A glutamine on a helix of the target, a bacterial ABM domain-containing protein, sits in the middle of the site where a 117-residue nanobody is modelled to bind. No binding measurements enter this account: every structure and every effect is a prediction.

Target sequence: MDKTVLTGELLCDGPEQLAAVVEHLPRHIELTRAEPGCLSFEVAQTDDPFVWDVSERFQDAVAFELHQARVAASEWGCATAGIKRNYSVTG

Starting nanobody: EVQLVESGGGLVQPGRSLTLSCAASGFTISGKMMGWYRQAPGKQRELVAAIVTGGTYYADSVKGRFTISRDNAKNSIYLQMNSLRPEDTALYYCAAFKRYSSTPGYWGQGTQVTVSS

Numbering runs sequentially along each chain and follows no antibody scheme. The glutamine is target Q68, on a helix that contributes residues 61 to 73 to the site, near strands carrying R85, Y87 and V89. The binder meets this helix with all three of its binding loops: M33 in CDR1; V52, T53 and Y57 in CDR2; and F97, Y100 and S102 in CDR3. Its framework adds L47. Each step edits the best design so far and is compared with it.

Step 1 makes the edits T53→R/Y100→G/S102→Y, and the predicted verdict is stabilizing. In CDR2, a backbone hydrogen bond to target E65 gives way to a salt bridge, pairing arginine's positive charge with the glutamate. In CDR3, position 100 gives up its ring against target F64 and V89, while position 102 trades a hydrogen bond to the target Q68 backbone for a ring lying against Q68, V71 and R85. Binder K98, R99 and T103 also gain contacts. The loop may fit better with its bulk relocated, though no single edit can claim the gain. All three carry forward.

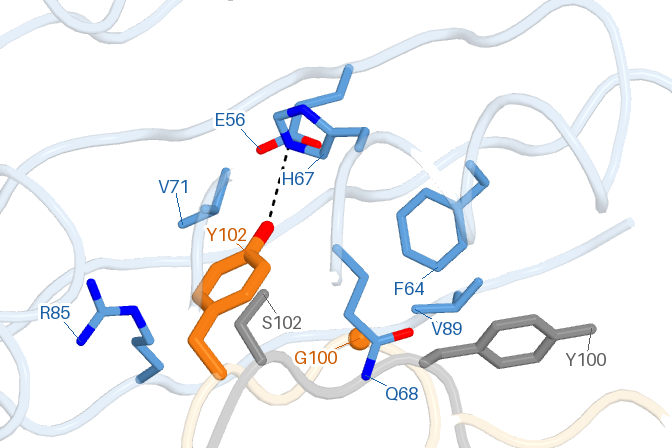
Binder edits S102→Y/Y100→G near target F64, Q68, V71 and R85, with old side chains gray, new ones orange and target residues blue. Only one of the repeated predictions is pictured each time, with dashes for its possible hydrogen bonds; the description keeps to bonds found in a majority of the models.

Following M33→T/V52→R/Y57→I in step 2, the complex shows greatly impaired predicted binding. The old side chains cover the target helix at E65, L66, Q68, A69 and R70. The variant cannot be placed reliably, so its contacts are unknown. A long, charged arginine may fit poorly where a compact valine sits, but the other edits also disturb this largely nonpolar cover.

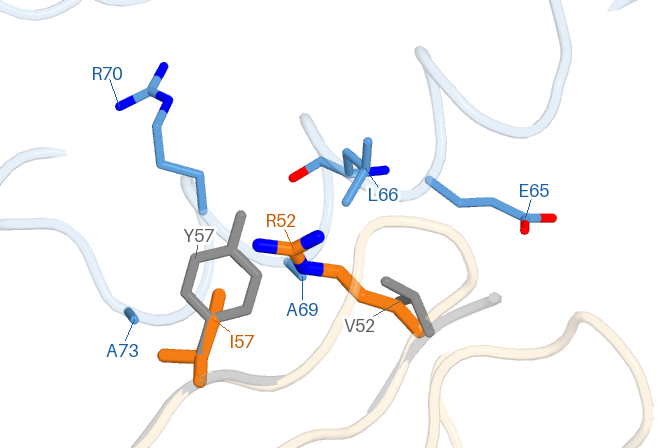
V52→R/Y57→I laid onto the earlier design's pose, beside target E65, L66, A69 and R70.

In step 3, the V52→Y/K98→L/Y102→H form of the binder is predicted to grip the target far less tightly. No dependable pose emerges. Binder K98 bonds to target Q68 through its backbone, which leucine could also do, so suspicion falls more on crowding at position 52 or the smaller, more polar ring at 102.

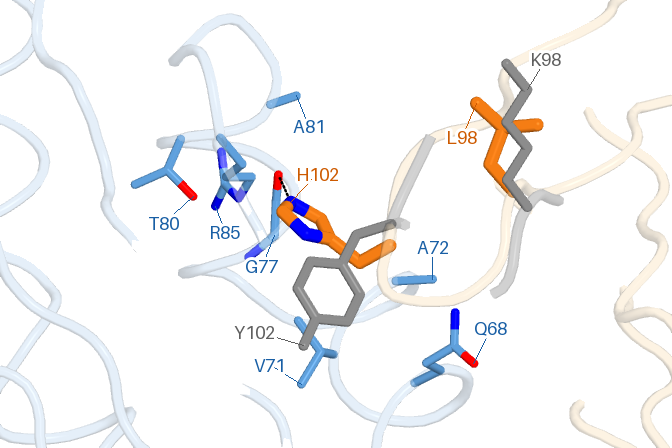
Y102→H/K98→L with target Q68, V71, A72 and R85.

Step 4 is M33→Q alone, and its computed effect is unfavorable for binding. This CDR1 methionine rests against target Q68 and A69, and with glutamine the binder's placement becomes uncertain. The two side chains are similar in length, which suggests that methionine's nonpolar character is what suits this patch of helix.

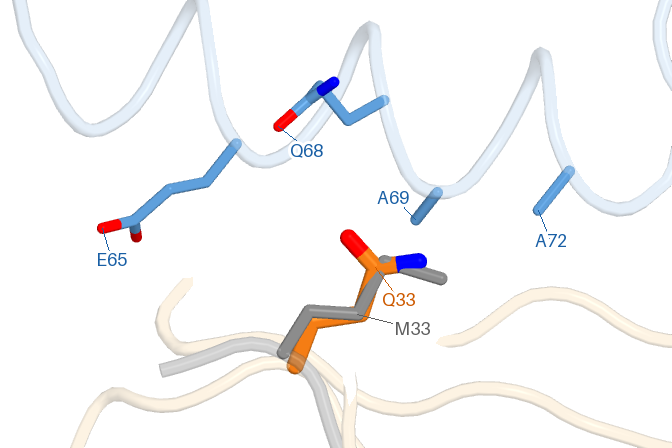
M33→Q with target E65, Q68, A69 and A72.

For step 5, M33→H/Y57→E/Y102→F, the predicted verdict is destabilizing. The edits put polar side chains where binder M33 and Y57 cover target A69, and remove the hydroxyl from the ring at binder position 102. Glutamate might seem a partner for target R70, but there is no trustworthy structure to show such a pairing or to apportion the loss.

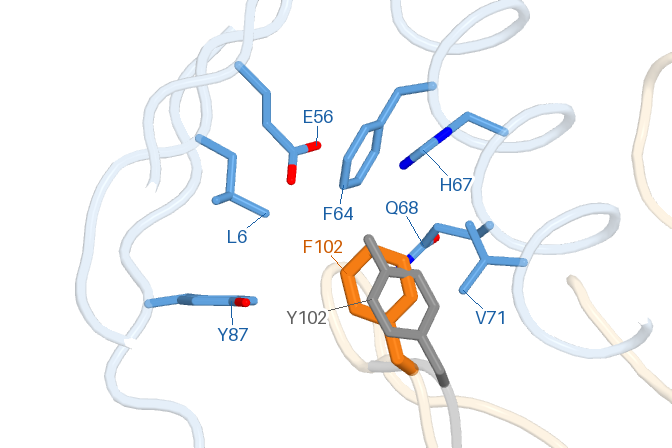
Y102→F among target E56, H67, Q68, V71 and Y87.

Following G100→E in step 6, the complex shows essentially unchanged predicted binding. Glycine only grazes target F64, Q68 and Y87, whereas glutamate leans on Y87. Binder K98 and S101 lose their backbone bonds to target Q68, binder R99 gains one, and binder Y102 reaches target E56 and H67. The gains and losses appear to cancel, and glycine stays.

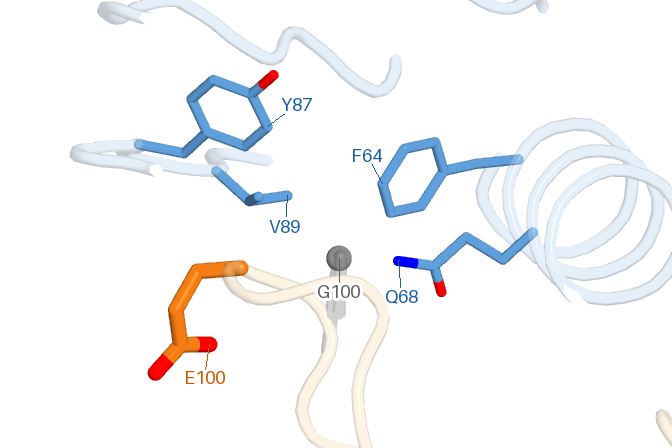
G100→E with target F64, Q68, Y87 and V89.

The R99→Y/Y102→I/T103→Q form in step 7 is expected to hold the target less tightly. Beforehand, binder R99 bonds to the backbone of target G91, binder Y102 spans helix and strand, and binder T103 touches target A81. The new pose is unreliable. Losing arginine's hydrogen bond or tyrosine's flat face could each be costly.

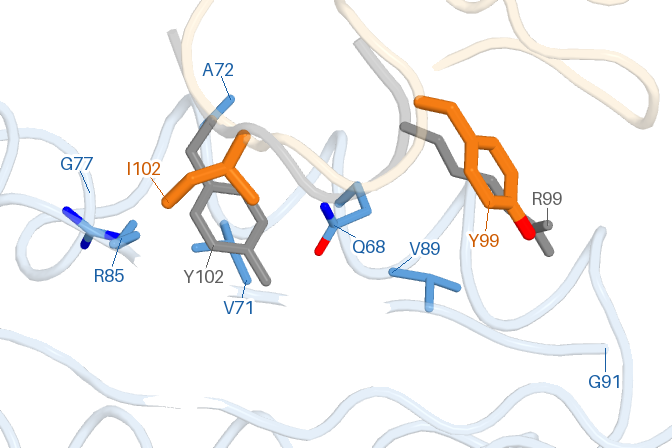
Y102→I/R99→Y with target Q68, V71, R85, V89 and G91.

Step 8 brings Y57→F/K98→G, with a computed effect favorable for binding. Phenylalanine loses tyrosine's hydrogen bond to the target L66 backbone but still covers A69 and R70, so the ring seems to be enough. Glycine at 98 keeps the bond to target Q68, which needs no side chain. The contacts alone do not explain the gain, although a more pliable CDR3 might. Both edits join the best design so far.

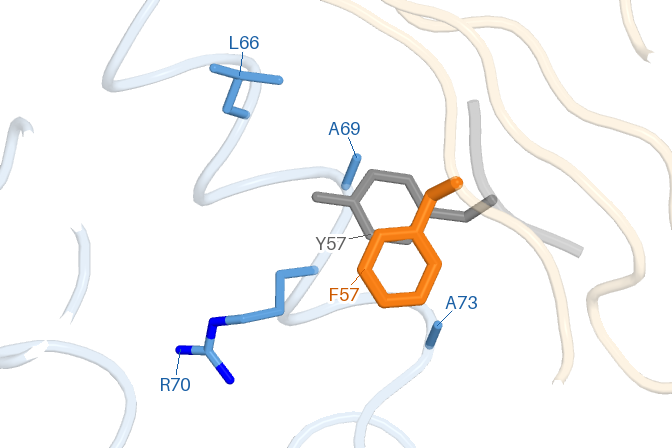
Y57→F with target L66, A69, R70 and A73.

Step 9 makes the edit G54→I, and the verdict is a predicted destabilization. This CDR2 glycine lies just within reach of target V62 and L66. Isoleucine presses against target V62, and binder F97 meets target A72, but binder V52 loses target L66. Added bulk may thus win one contact by displacing a neighbour from a more useful one.

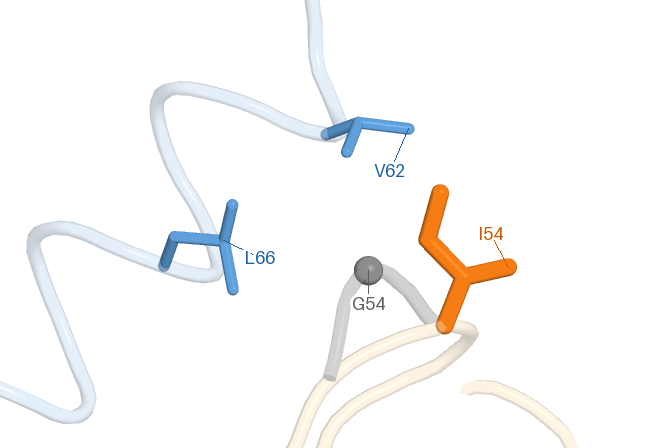
G54→I beside target V62 and L66.

Following G100→H/S101→L in step 10, modelled binding is severely impaired. Both original residues hydrogen-bond to target Q68 through their backbones, and the variant finds no convincing pose. Backbone bonds depend on the shape of a loop, and these larger side chains may prevent CDR3 from adopting it.

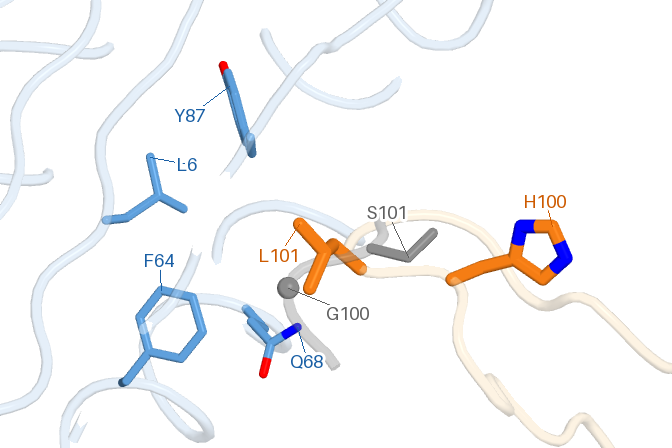
S101→L/G100→H with target L6, F64, Q68 and Y87.

In step 11, the G31→M/Y58→W/T103→D form is predicted to grip more tightly. The edited residues hardly engage the target: positions 31 and 103 lose faint contacts with target E65 and A81, and the tryptophan only brushes target A73. Elsewhere, binder V52 gains contact with target A69, and binder R99 a hydrogen bond to target T4. The benefit may be indirect and cannot be assigned to one edit. All three are kept.

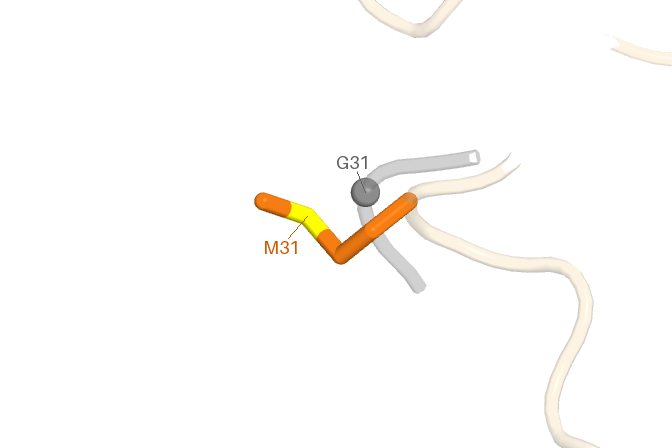
G31→M, with no target residue close enough to be drawn.

Step 12 is V52→A/A59→V/Y102→K, and its computed effect is strongly unfavorable. Binder V52 sits against target E65, L66 and A69, and binder Y102 against target Q68, V71, A72 and R85, while binder A59 is peripheral. With no reliable new pose, one can only infer that alanine leaves a gap or that lysine puts unwelcome positive charge near target R85.

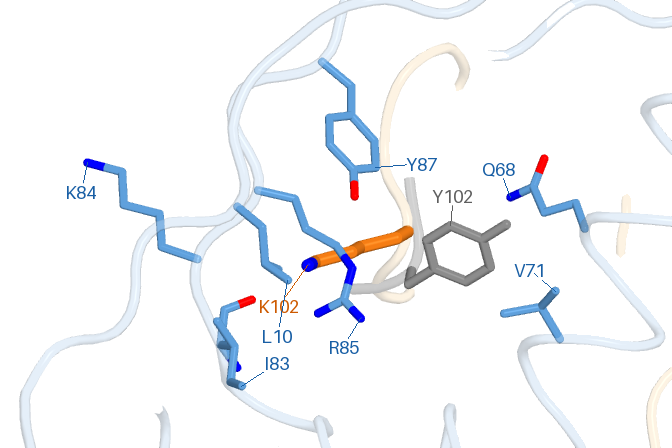
Y102→K laid onto the earlier design's pose, near target Q68, V71, R85 and Y87.

For step 13, W58→Y/G100→F/Y102→P, the predicted verdict is strongly destabilizing. Position 58 loses its light touch on the target. Phenylalanine reaches target Y87 and V89 in place of glycine's backbone bond to target Q68, while proline keeps target V71 and R85 but lets go of Q68 and A72. Binder R99 also loses target T4. New contacts from binder F97 and D103 apparently cannot compensate.

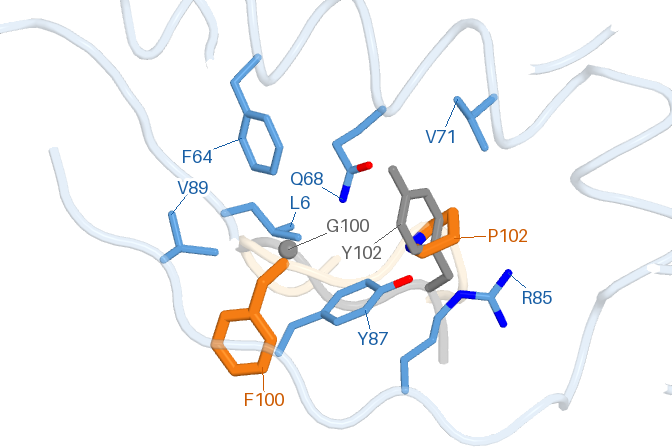
Y102→P/G100→F with target Q68, V71, R85, Y87 and V89.

Following G100→Y/Y102→S in step 14, the complex shows much weaker predicted binding. These edits restore the starting residues. Tyrosine at 100 touches target V89, serine at 102 retains only target V71, and binder positions 98 and 100 lose their backbone bonds to target Q68. The bond from binder R99 to target T4 goes too. This supports binder G100 and Y102 as a pair, without separating their contributions.

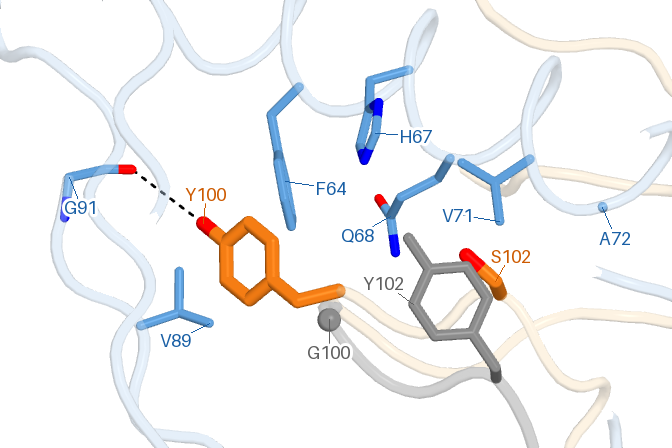
Y102→S/G100→Y with target F64, Q68, V71 and V89.

The G55→A form in step 15 is expected to hold the target more tightly. Alanine, like glycine, only skims target L66. Binder R99 gains contact with target F64, while binder F57 loses one with target L66. These shifts offer no clear explanation, though alanine may steady CDR2 by limiting its backbone freedom. The edit carries forward.

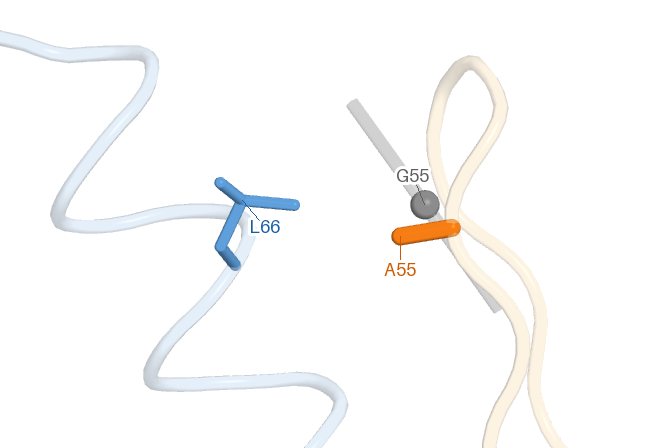
G55→A beside target L66.

Step 16 brings V52→K/R99→W/Y102→T, with a computed effect that is highly unfavorable. The variant's placement is uncertain. Lysine adds charge at a nonpolar contact with the helix, tryptophan is unlikely to reproduce arginine's bonds to target T4 and G91, and threonine is probably too short to stretch from target A72 to Y87 as tyrosine does. Any of these could contribute.

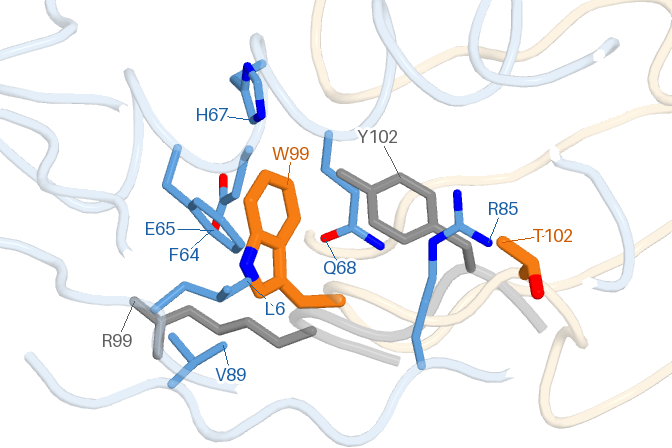
Y102→T/R99→W laid onto the earlier design's pose, near target F64, Q68, R85 and V89.

Step 17 makes the edits V52→A/R53→L/R99→G, and the predicted verdict is a large destabilization. The new complex cannot be modelled with confidence. Leucine cannot form the salt bridge to target E65, glycine has no side chain to reach target T4, F64 and G91, and alanine offers the helix less surface than valine. The loss plausibly has several sources.

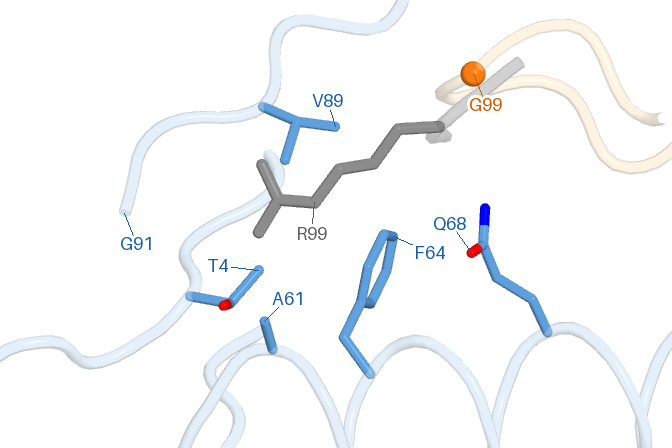
R99→G with target T4, F64, V89 and G91.

Following A55→E/Y102→F in step 18, predicted binding is greatly impaired. Glutamate now lies against target L66, placing a charge beside a hydrophobic side chain. Phenylalanine keeps most of tyrosine's contacts but loses target A72, and binder R99 slips off target F64. Either the charge or the missing hydroxyl may be responsible, and these modest contact changes do not settle which.

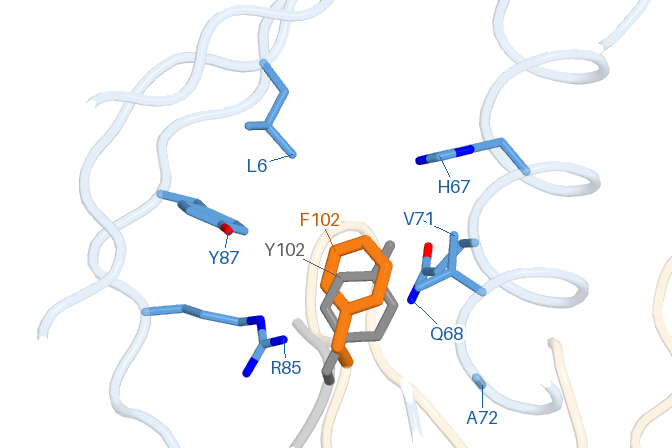
Y102→F with target Q68, V71, A72, R85 and Y87.

The best design overall comes from step 15 and carries G31→M/T53→R/G55→A/Y57→F/Y58→W/K98→G/Y100→G/S102→Y/T103→D. Its interface is modelled with confidence, and it is predicted to bind far better than the starting nanobody.

Final sequence: EVQLVESGGGLVQPGRSLTLSCAASGFTISMKMMGWYRQAPGKQRELVAAIVRGATFWADSVKGRFTISRDNAKNSIYLQMNSLRPEDTALYYCAAFGRGSYDPGYWGQGTQVTVSS

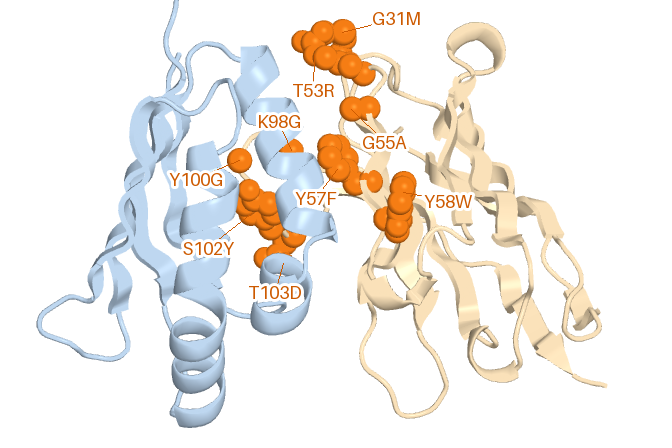
The whole final complex, with the target pale blue, the binder pale orange and side chains that differ from the start as orange spheres.

The predictions favor a binder that covers the target helix with nonpolar side chains: methionine at 33, compact valine at 52, an aromatic ring at 57 and the framework leucine at 47, which is never varied. Beside these, binder R53 pairs with target E65. In CDR3 they favor small residues, G98, G100 and S101, whose backbones hydrogen-bond to target Q68. Longer reach comes from binder R99, which meets target T4, F64 and G91, and binder Y102, which bridges the helix and target R85 and Y87.

They disfavor glutamine at binder position 33, isoleucine at 54, and combinations that put large rings at 100 or glutamate at 55. Every variant that replaces binder V52, R99 or Y102 also fares worse, though always alongside other edits. Against this target, added bulk is predicted to be a poor trade when it disturbs the fit along the helix or the backbone bonds to its Q68.